Q: The target is a flavodoxin family protein from Megasphaera: MNAIVVYSSQTGRTKQIAQAVVSGLPEGTPCVSVDEMPKDLSGYDCVFVGFWSDKDQADPKGQEALRQIKNDNVAVFCNPS

The starting antibody Fv, numbered sequentially along its heavy (H:) and light (L:) chains, is: VH: QVQLVQSGGEVKKPGASVKVSCKASGYSISSHPTSWVRQAPGQGLEWMGWILKMIGREKYAQKVQGRVSMTIDTHTSTANMELRSLRSDDTAVYYCAKGGYKNILLFHDYGMYVWGQGTTVTVSS VL: DVVMTQSPLSLPVTLGQPASISCRSSQSLIDFFGNSALSWFQQRPGQSPRRLIYKASNRDSGVPDRFSGSGSGTDFTLKISRVEAEDVGVYYCMQSMRSRQTFGGGTKVEIK

Predicted starting complex, target first:
């Protein structure tokens, strides 16, 4: 089973959470920012998406990433603020 | 105190639409999934879909795909499920349910741990 | 969609005796953290469903310890160590490994 962690972070806090998430996943699981997200994610069984909360929604870059991700199995994590 | 209160029962004719409302209290409705489940008389539970406003995503069961819309109104703290082009086999009790969520990590655990009281929808000619 | 198969469909039980309900999935429910994305629900007559167990074996708050869940992957069991009158109802398993979630067909527990 293949996973990738994609995060949207402004201050580094969401990135720190993403690094903790990936440490609980199989060795070698990629952890990248939304700016480095591969255009083709079809090879991943699960996409983990991290974002910070902006007015009870995912931040704008996180929303854009979520719109592009077509995988059936998407798991999310959020930097609470 | 987390609570879900649903709109009252409805009787509809085939071809009509129905909108079932689910008012949430005790939590932020946009940051937790809301699921919809129905149960035809004498039958088992049938998952219809979920919506999570925070990420702008929803997923519907294949059987109702194309006829169902799920929305969240954050100002009234209300989830709505609209089912169009009703048929007699849409007769059921419709439930809304809140997923289990913890602040920092939100993985596959959206299991319906708080349920509304149910809304009976009867479709008959 | 993942098919969830429960057995038995009907389970008459004598008060105070154990009950065991089986649930099998057509696909593995093990997530990337090693948990099974499987929940158990109880529906008493005339009531809304209530979740009993999540992640195959974790009891929700307020659920009596006579309820226990076990299993991993594709085969799961809900056990009631000593059935009480209030345990009458229909029990459902549900998978949440896939975004399209699916329930089992249900197991009706009755007092004999």
């Amino acid at each position: 089973m293949n996973a990738i962690v994609v995060y949207s972070s402004q201050t580094g806090r969401t990135k720190q959470i993403a690094q903790a998430v990936v440490s609980g996943l199989p060795e070698g699981t990629p952890c990248v920012s939304v700016d480095e997200m591969p255009k083709d994610l079809s090879g991943y069984d699960c996409v983990f998406v991290g974002f910070w909360s902006d007015k009870d929604q995912a931040d704008p870059k996180g929303q854009e990433a979520l719109r592009q991700i077509k995988n059936d199995n998407v798991a999310v994590f959020c930097n609470p603020s | 105190q987390v609570q879900l209160v649903q709109s009252g029962g409805e009787v509809k004719k085939p071809g009509a639409s129905v909108k079932v409302s689910c008012k949430a209290s005790g939590y932020s409705i946009s940051s937790h999934p809301t699921s919809w489940v129905r149960q035809a008389p004498g039958q088992g539970l049938e998952w219809m879909g979920w919506i999570l406003k925070m990420i702008g995503r929803e997923k519907y069961a294949q059987k109702v795909q194309g006829r169902v819309s799920m929305t969240i109104d954050t100002h009234t703290s209300t989830a709505n499920m609209e089912l169009r082009s009703l048929r007699s086999d849409d007769t059921a009790v419709y439930y809304c349910a809140k997923g289990g969520y913890k602040n920092i990590l939100l993985f596959h655990d959206y299991g319906m741990y708080v349920w509304g009281q149910g809304t009976t929808v009867t479709v008959s000619s | 969609d993942v098919v969830m198969t429960q057995s038995p469909l009907s389970l008459p039980v004598t008060l105070g005796q154990p009950a065991s309900i089986s649930c099998r999935s057509s696909q593995s429910l093990i997530d990337f953290f090693g948990n099974s994305a499987l929940s158990w629900f109880q529906q008493r007559p005339g009531q809304s469903p209530r979740r009993l167990i999540y992640k195959a074996s974790n009891r929700d708050s307020g659920v009596p310890d006579r309820f226990s869940g076990s299993g991993s992957g594709t085969d799961f069991t809900l056990k009631i160590s000593r059935v009480e009158a209030e345990d009458v109802g229909v029990y459902y398993c549900m998978q949440s490994m896939r975004s399209r979630q699916t329930f089992g067909g249900g197991t009706k527990v009755e007092i004999k």

A: Every structure and binding outcome here is a computed prediction, not a measurement.

Q: Is binding better after H:L106V, or not?

A: Not better; it's predicted to be unchanged. Leucine grazes target Val76 and Phe77, and valine only Val76, so little contact is lost. The starting design remains the reference.

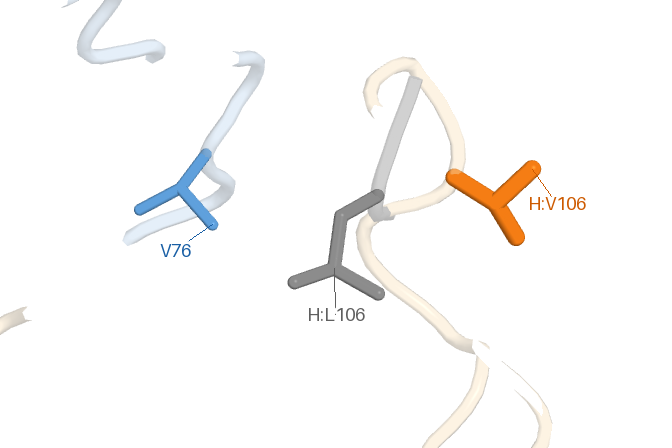
H:L106V beside target Val76, with the old side chain gray, the new one orange and target residues blue. These views use one predicted model apiece and draw its polar contacts as dashes; the text follows the consensus of the predictions, so the two can differ.

Q: After H:S28T, how well does the antibody bind?

A: About as well as before, the model predicts, so the reference stays. Both small hydroxyl side chains merely brush target Asp56.

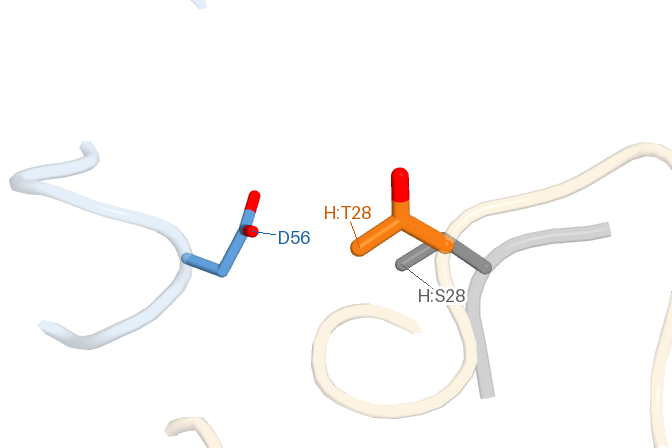
H:S28T beside target Asp56.

Q: Does combining H:S30K, H:R57V and L:M97R raise, lower or preserve binding?

A: It lowers predicted binding sharply. Valine cannot reproduce H:Arg57's hydrogen bonds to the backbone of target Leu66 and Ile69, whereas H:Ser30 and L:Met97 have only marginal contacts to lose. The variant cannot be placed reliably on the target, so the cause is uncertain.

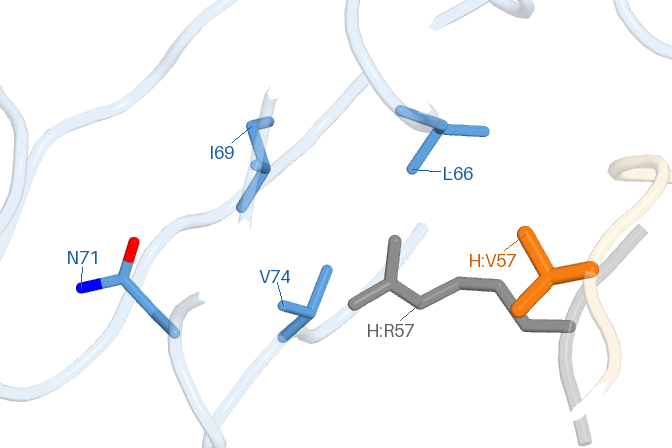
H:R57V with target Leu66, Ile69, Asn71 and Val74.

Q: Is a variant with H:S31R and H:F107I likely to gain or lose affinity?

A: It's predicted to gain, and becomes the reference. Where serine has no stable contact, H:Arg31 hydrogen-bonds to target Ser53 and forms a salt bridge with Asp56. H:Ile107 gives up phenylalanine's packing against target Val21 and Phe48, while L:Arg98 gains a salt bridge to target Asp72. Neither mutation can be credited alone.

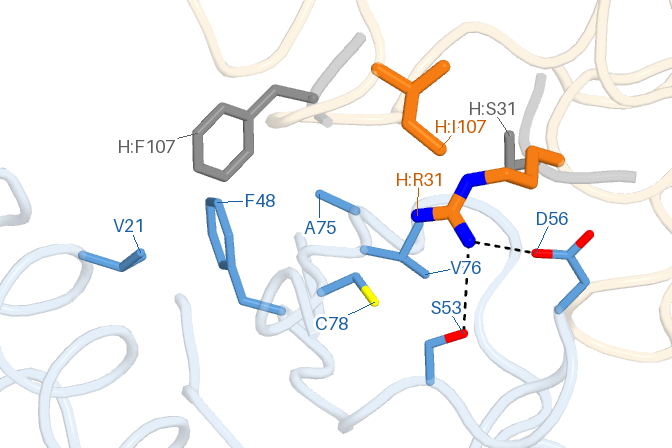
H:S31R and H:F107I with target residues including Val21, Phe48, Ser53 and Asp56.

Q: Is the version with H:R31E, H:N103D and L:R98N a better binder than the reference?

A: No, they're predicted to be on par, and the reference stays. H:Glu31 puts a like charge beside target Asp56, H:Asp103 loses a faint contact, and L:Asn98 trades the Asp72 salt bridge for a hydrogen bond to target Asn73. Extra packing by L:Phe33 may compensate, but neither salt bridge looks essential.

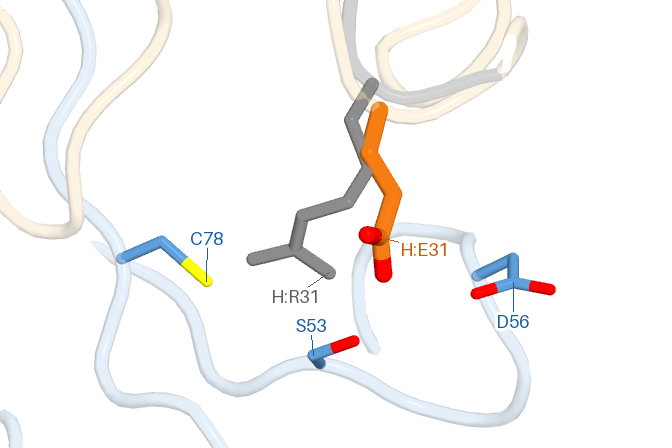
H:R31E with target Ser53, Asp56 and Cys78.

Q: Is binding better after H:I55L?

A: No, it's predicted to be worse. Both isomers rest against target Phe51, Leu66 and Val76. Neighboring H:Met54 loses target Cys78, but the contacts don't clearly explain the drop.

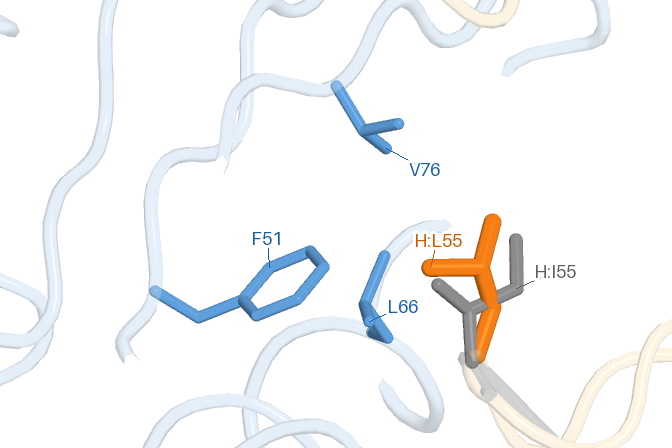
H:I55L with target Phe51, Leu66 and Val76.

Q: After L:F33L and L:R98F, how well does it bind?

A: Less well, according to the prediction. L:Phe33's contact with target Phe48 and L:Arg98's salt bridge to target Asp72 both disappear, and neither replacement finds a lasting partner. Either loss could matter.

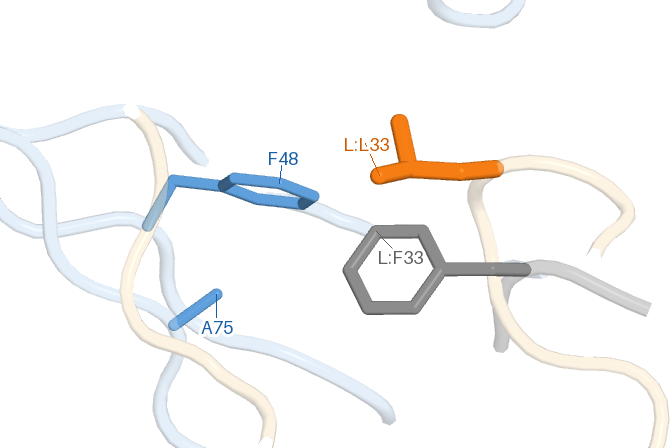
L:F33L with target Phe48 and Ala75.

Q: Do H:R57G and H:L106M raise, lower or preserve binding?

A: They lower predicted binding. The pose moves, and methionine reaches target Cys46, Asn73, Val74 and Ala75, where leucine only skims Val76. Glycine, however, forfeits arginine's bonds to the target backbone, which may outweigh that packing.

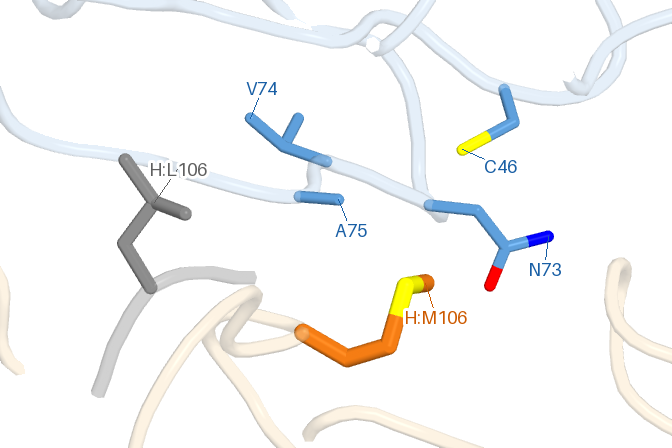
H:L106M with target Cys46, Asn73, Val74 and Ala75, the old binder overlaid on the new pose.

Q: Are H:S30N, H:R57K and H:I104F together likely to add or cost affinity?

A: They're expected to add affinity, and all three enter the reference. H:Asn30 lies against target Asp56 instead of bonding to its backbone. H:Lys57 keeps arginine's backbone bonds and adds packing with target Leu66. H:Phe104 exchanges isoleucine's contact with target Val76 for Val21 and Phe77, a hydrophobic surface that plausibly suits a ring. H:Ile107 also pairs backbone to backbone with target Val74, in a strand. This round cannot separate their contributions.

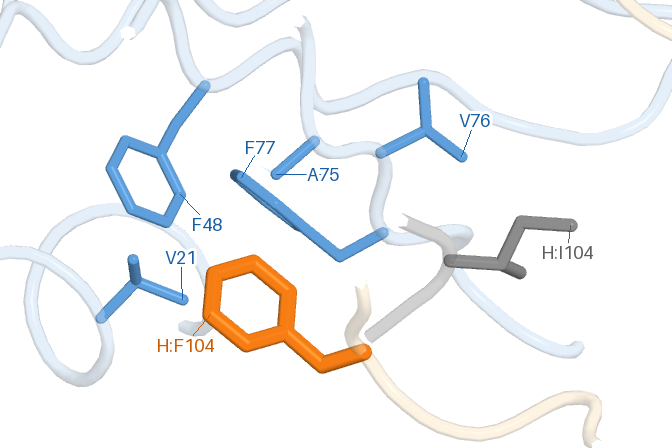
H:I104F with target residues including Val21, Val76 and Phe77, the old binder overlaid on the new pose.

Q: Is binding better after H:F104R and L:F33L, or not?

A: It's predicted to be far worse. Charged arginine abandons target Val21 and Phe77, and L:Leu33 meets target Leu25 instead of Phe48. The antibody shifts, and H:Ile107 loses its strand pairing.

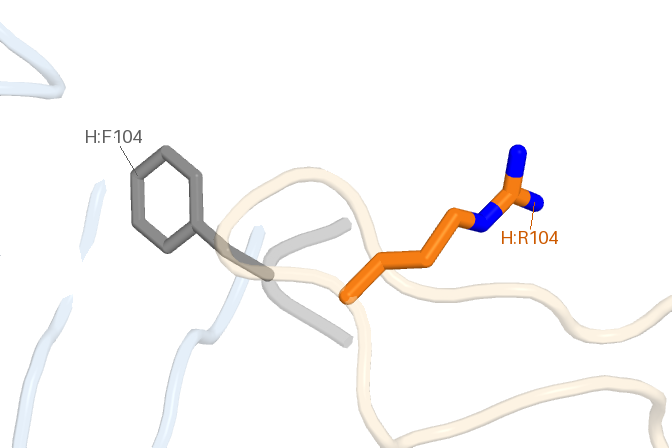
H:F104R, the old binder overlaid on the new pose, with no target residue close enough to draw.

Q: After H:L105D and L:R98Y, how well does it bind?

A: Far less well, in the model. Aspartate loses leucine's light contacts with target Val74, Ala75 and Val76, and tyrosine loses the salt bridge to target Asp72. The strand pairing goes too. A charge beside this hydrophobic stretch may be costly, though it isn't tested alone.

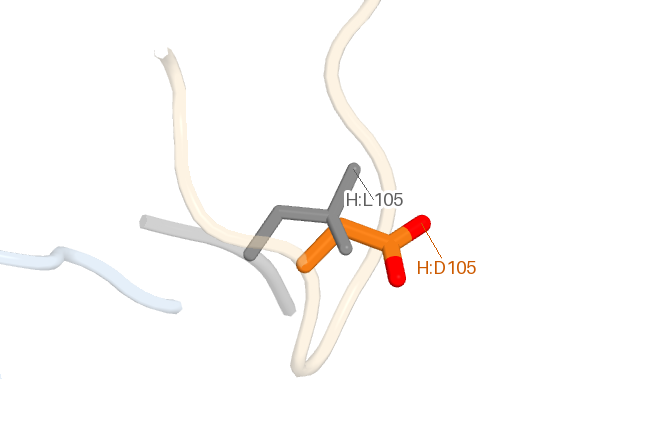
H:L105D, the old binder overlaid on the new pose, with no target residue close enough to draw.

Q: Does H:L105G raise, lower or preserve binding?

A: It preserves predicted binding, so the reference keeps leucine. Glycine replaces those light contacts with a backbone hydrogen bond to target Val76, suggesting the side chain is dispensable.

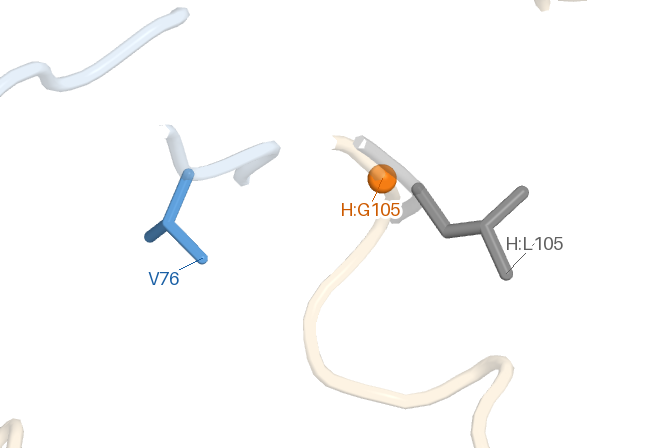
H:L105G beside target Val76.

Q: Is the H:L106I variant likely to gain or lose affinity?

A: It's expected to lose affinity. In this reference, leucine sits against target Asn73; isoleucine only grazes Val76, and H:Ile107's strand pairing breaks. Branching next to the backbone may disturb that pairing.

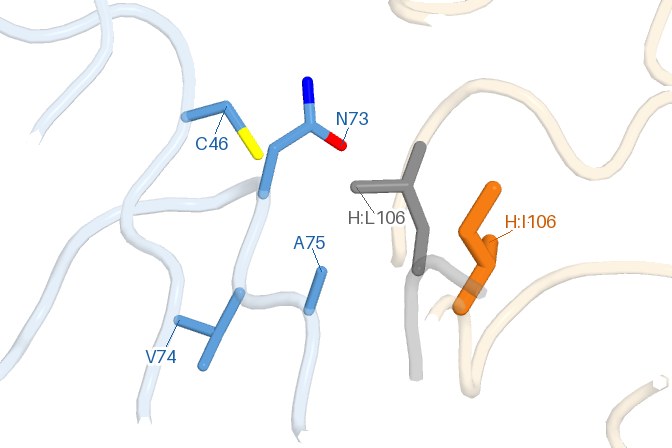
H:L106I with target Cys46, Asn73, Val74 and Ala75.

Q: Is the version with H:L106V and L:D31Q a better binder than the reference?

A: No, it's predicted to be poorer. Valine also loses target Asn73 and the neighboring strand pairing, while L:Gln31 loses a faint contact with target Met1. H:L106V may be harmless in the first round because the starting design has no such pairing to lose.

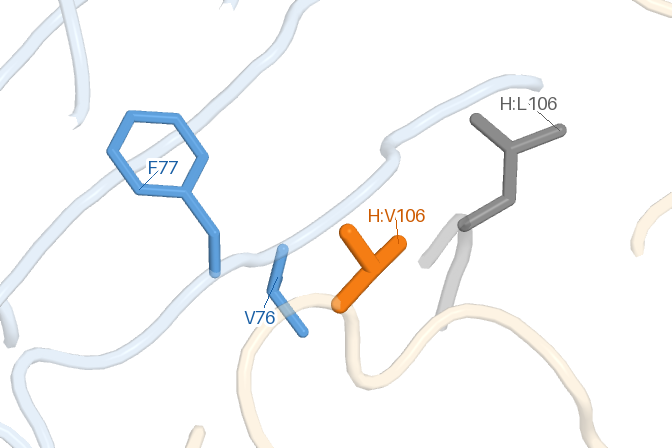
H:L106V with target Val76 and Phe77, the old binder overlaid on the new pose.

Q: Is binding better after H:F104T, L:F33Y and L:S99A?

A: No, it's modelled as far worse. Small, polar threonine loses target Val21 and Phe77, and alanine loses serine's hydrogen bonds to target Asp72. L:Tyr33 keeps target Phe48 and adds contacts, including a bond to Val21's backbone, but the pose changes and the strand pairing is lost.

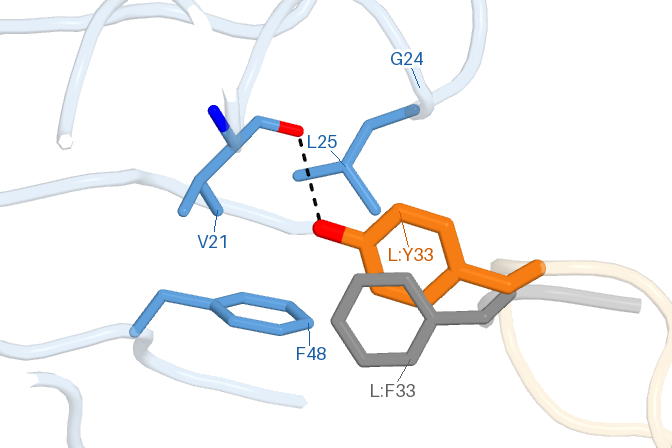
L:F33Y with target Val21, Gly24, Leu25 and Phe48, the old binder overlaid on the new pose.

Q: After H:K57W, H:F104W and L:R98A, how well does it bind?

A: Much less well, by prediction. H:Trp57 offers hydrophobic contact without lysine's backbone bonds, H:Trp104 meets target Pro80 instead of Val21 and Phe77, and alanine loses the salt bridge to target Asp72. The antibody repositions, perhaps to accommodate two bulky rings.

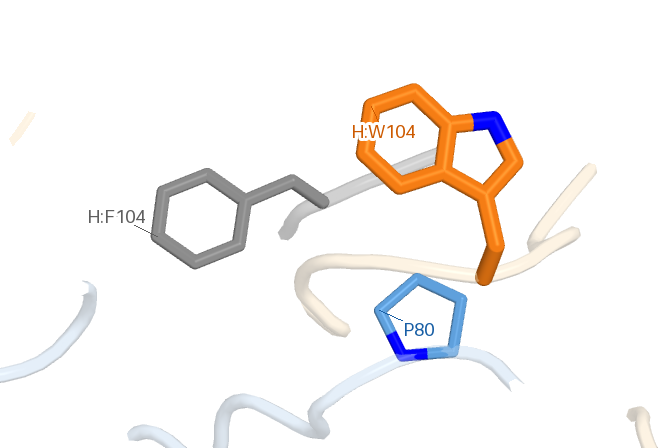
H:F104W beside target Pro80, the old binder overlaid on the new pose.

Q: Do L:F32L and L:M97Y raise, lower or preserve binding?

A: They lower computed binding. Leucine keeps target Met1, Cys46 and Phe48 but loses Ala3 and Leu25, while tyrosine loses only marginal contacts. Reduced hydrophobic coverage is a plausible cause.

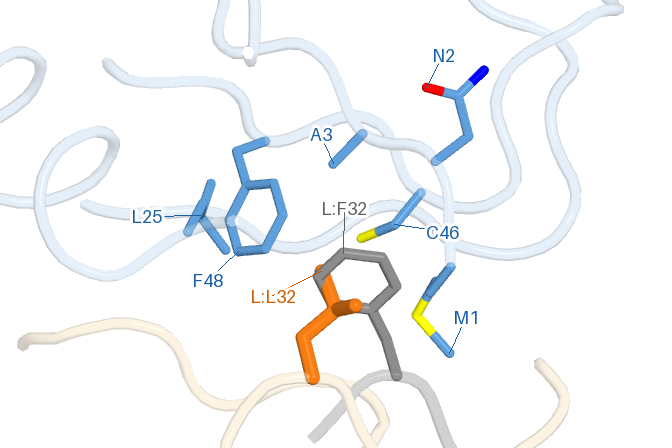
L:F32L with target Met1, Asn2, Ala3, Leu25, Cys46 and Phe48.

Q: Is the H:I55V variant likely to gain or lose affinity?

A: It's predicted to gain, and becomes the reference. Isoleucine here contacts target Phe51 and Leu66; valine keeps both and adds Val76. Since leucine touches the same three yet fares worse in its round, a compact shape probably matters more than the added contact.

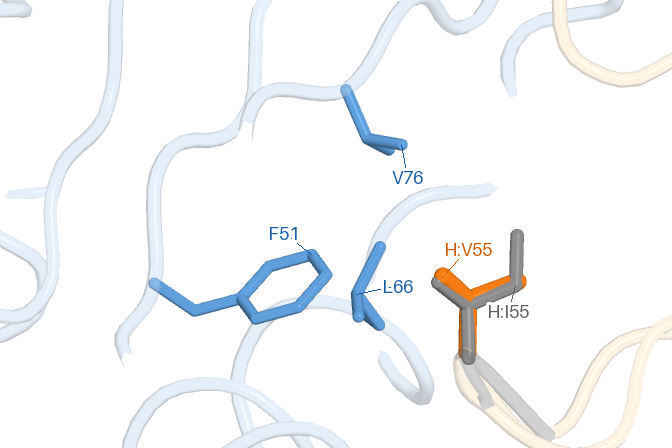
H:I55V with target Phe51, Leu66 and Val76.

Q: Which design is best overall?

A: The one carrying H:S30N, H:S31R, H:I55V, H:R57K, H:I104F and H:F107I, with an unchanged light chain. It is predicted to bind far better than the start, with a confidently modelled interface.

Its sequence is: VH: QVQLVQSGGEVKKPGASVKVSCKASGYSINRHPTSWVRQAPGQGLEWMGWILKMVGKEKYAQKVQGRVSMTIDTHTSTANMELRSLRSDDTAVYYCAKGGYKNFLLIHDYGMYVWGQGTTVTVSS VL: DVVMTQSPLSLPVTLGQPASISCRSSQSLIDFFGNSALSWFQQRPGQSPRRLIYKASNRDSGVPDRFSGSGSGTDFTLKISRVEAEDVGVYYCMQSMRSRQTFGGGTKVEIK

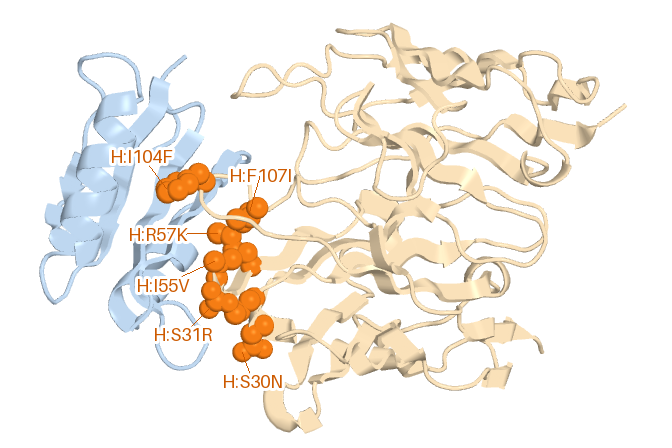
The final complex, target pale blue and binder pale orange, with side chains that differ from the start as orange spheres.

Q: What does this target want from a binder?

A: The predictions favor well-fitted hydrophobic side chains: compact H:Val55 against target Phe51, Leu66 and Val76, aromatic H:Phe104 against target Ile17, Val21 and Phe77, and L:Phe32 and L:Phe33 around target Phe48. They also favor bonds to the target's backbone, from a long, basic H:Lys57 to Leu66 and Ile69, and from H:Ile107 to Val74, apparently supported by H:Leu106. Polar H:Arg31 and L:Ser99 engage target Asp56 and Asp72, though individual salt bridges seem replaceable.

They disfavor leucine at H:55 and, once the strand pairing forms, isoleucine or valine at H:106. Less certainly, because the mutations come in combinations, they disfavor losing the basic residue at H:57, replacing those phenylalanines, or putting charge at H:104 or H:105.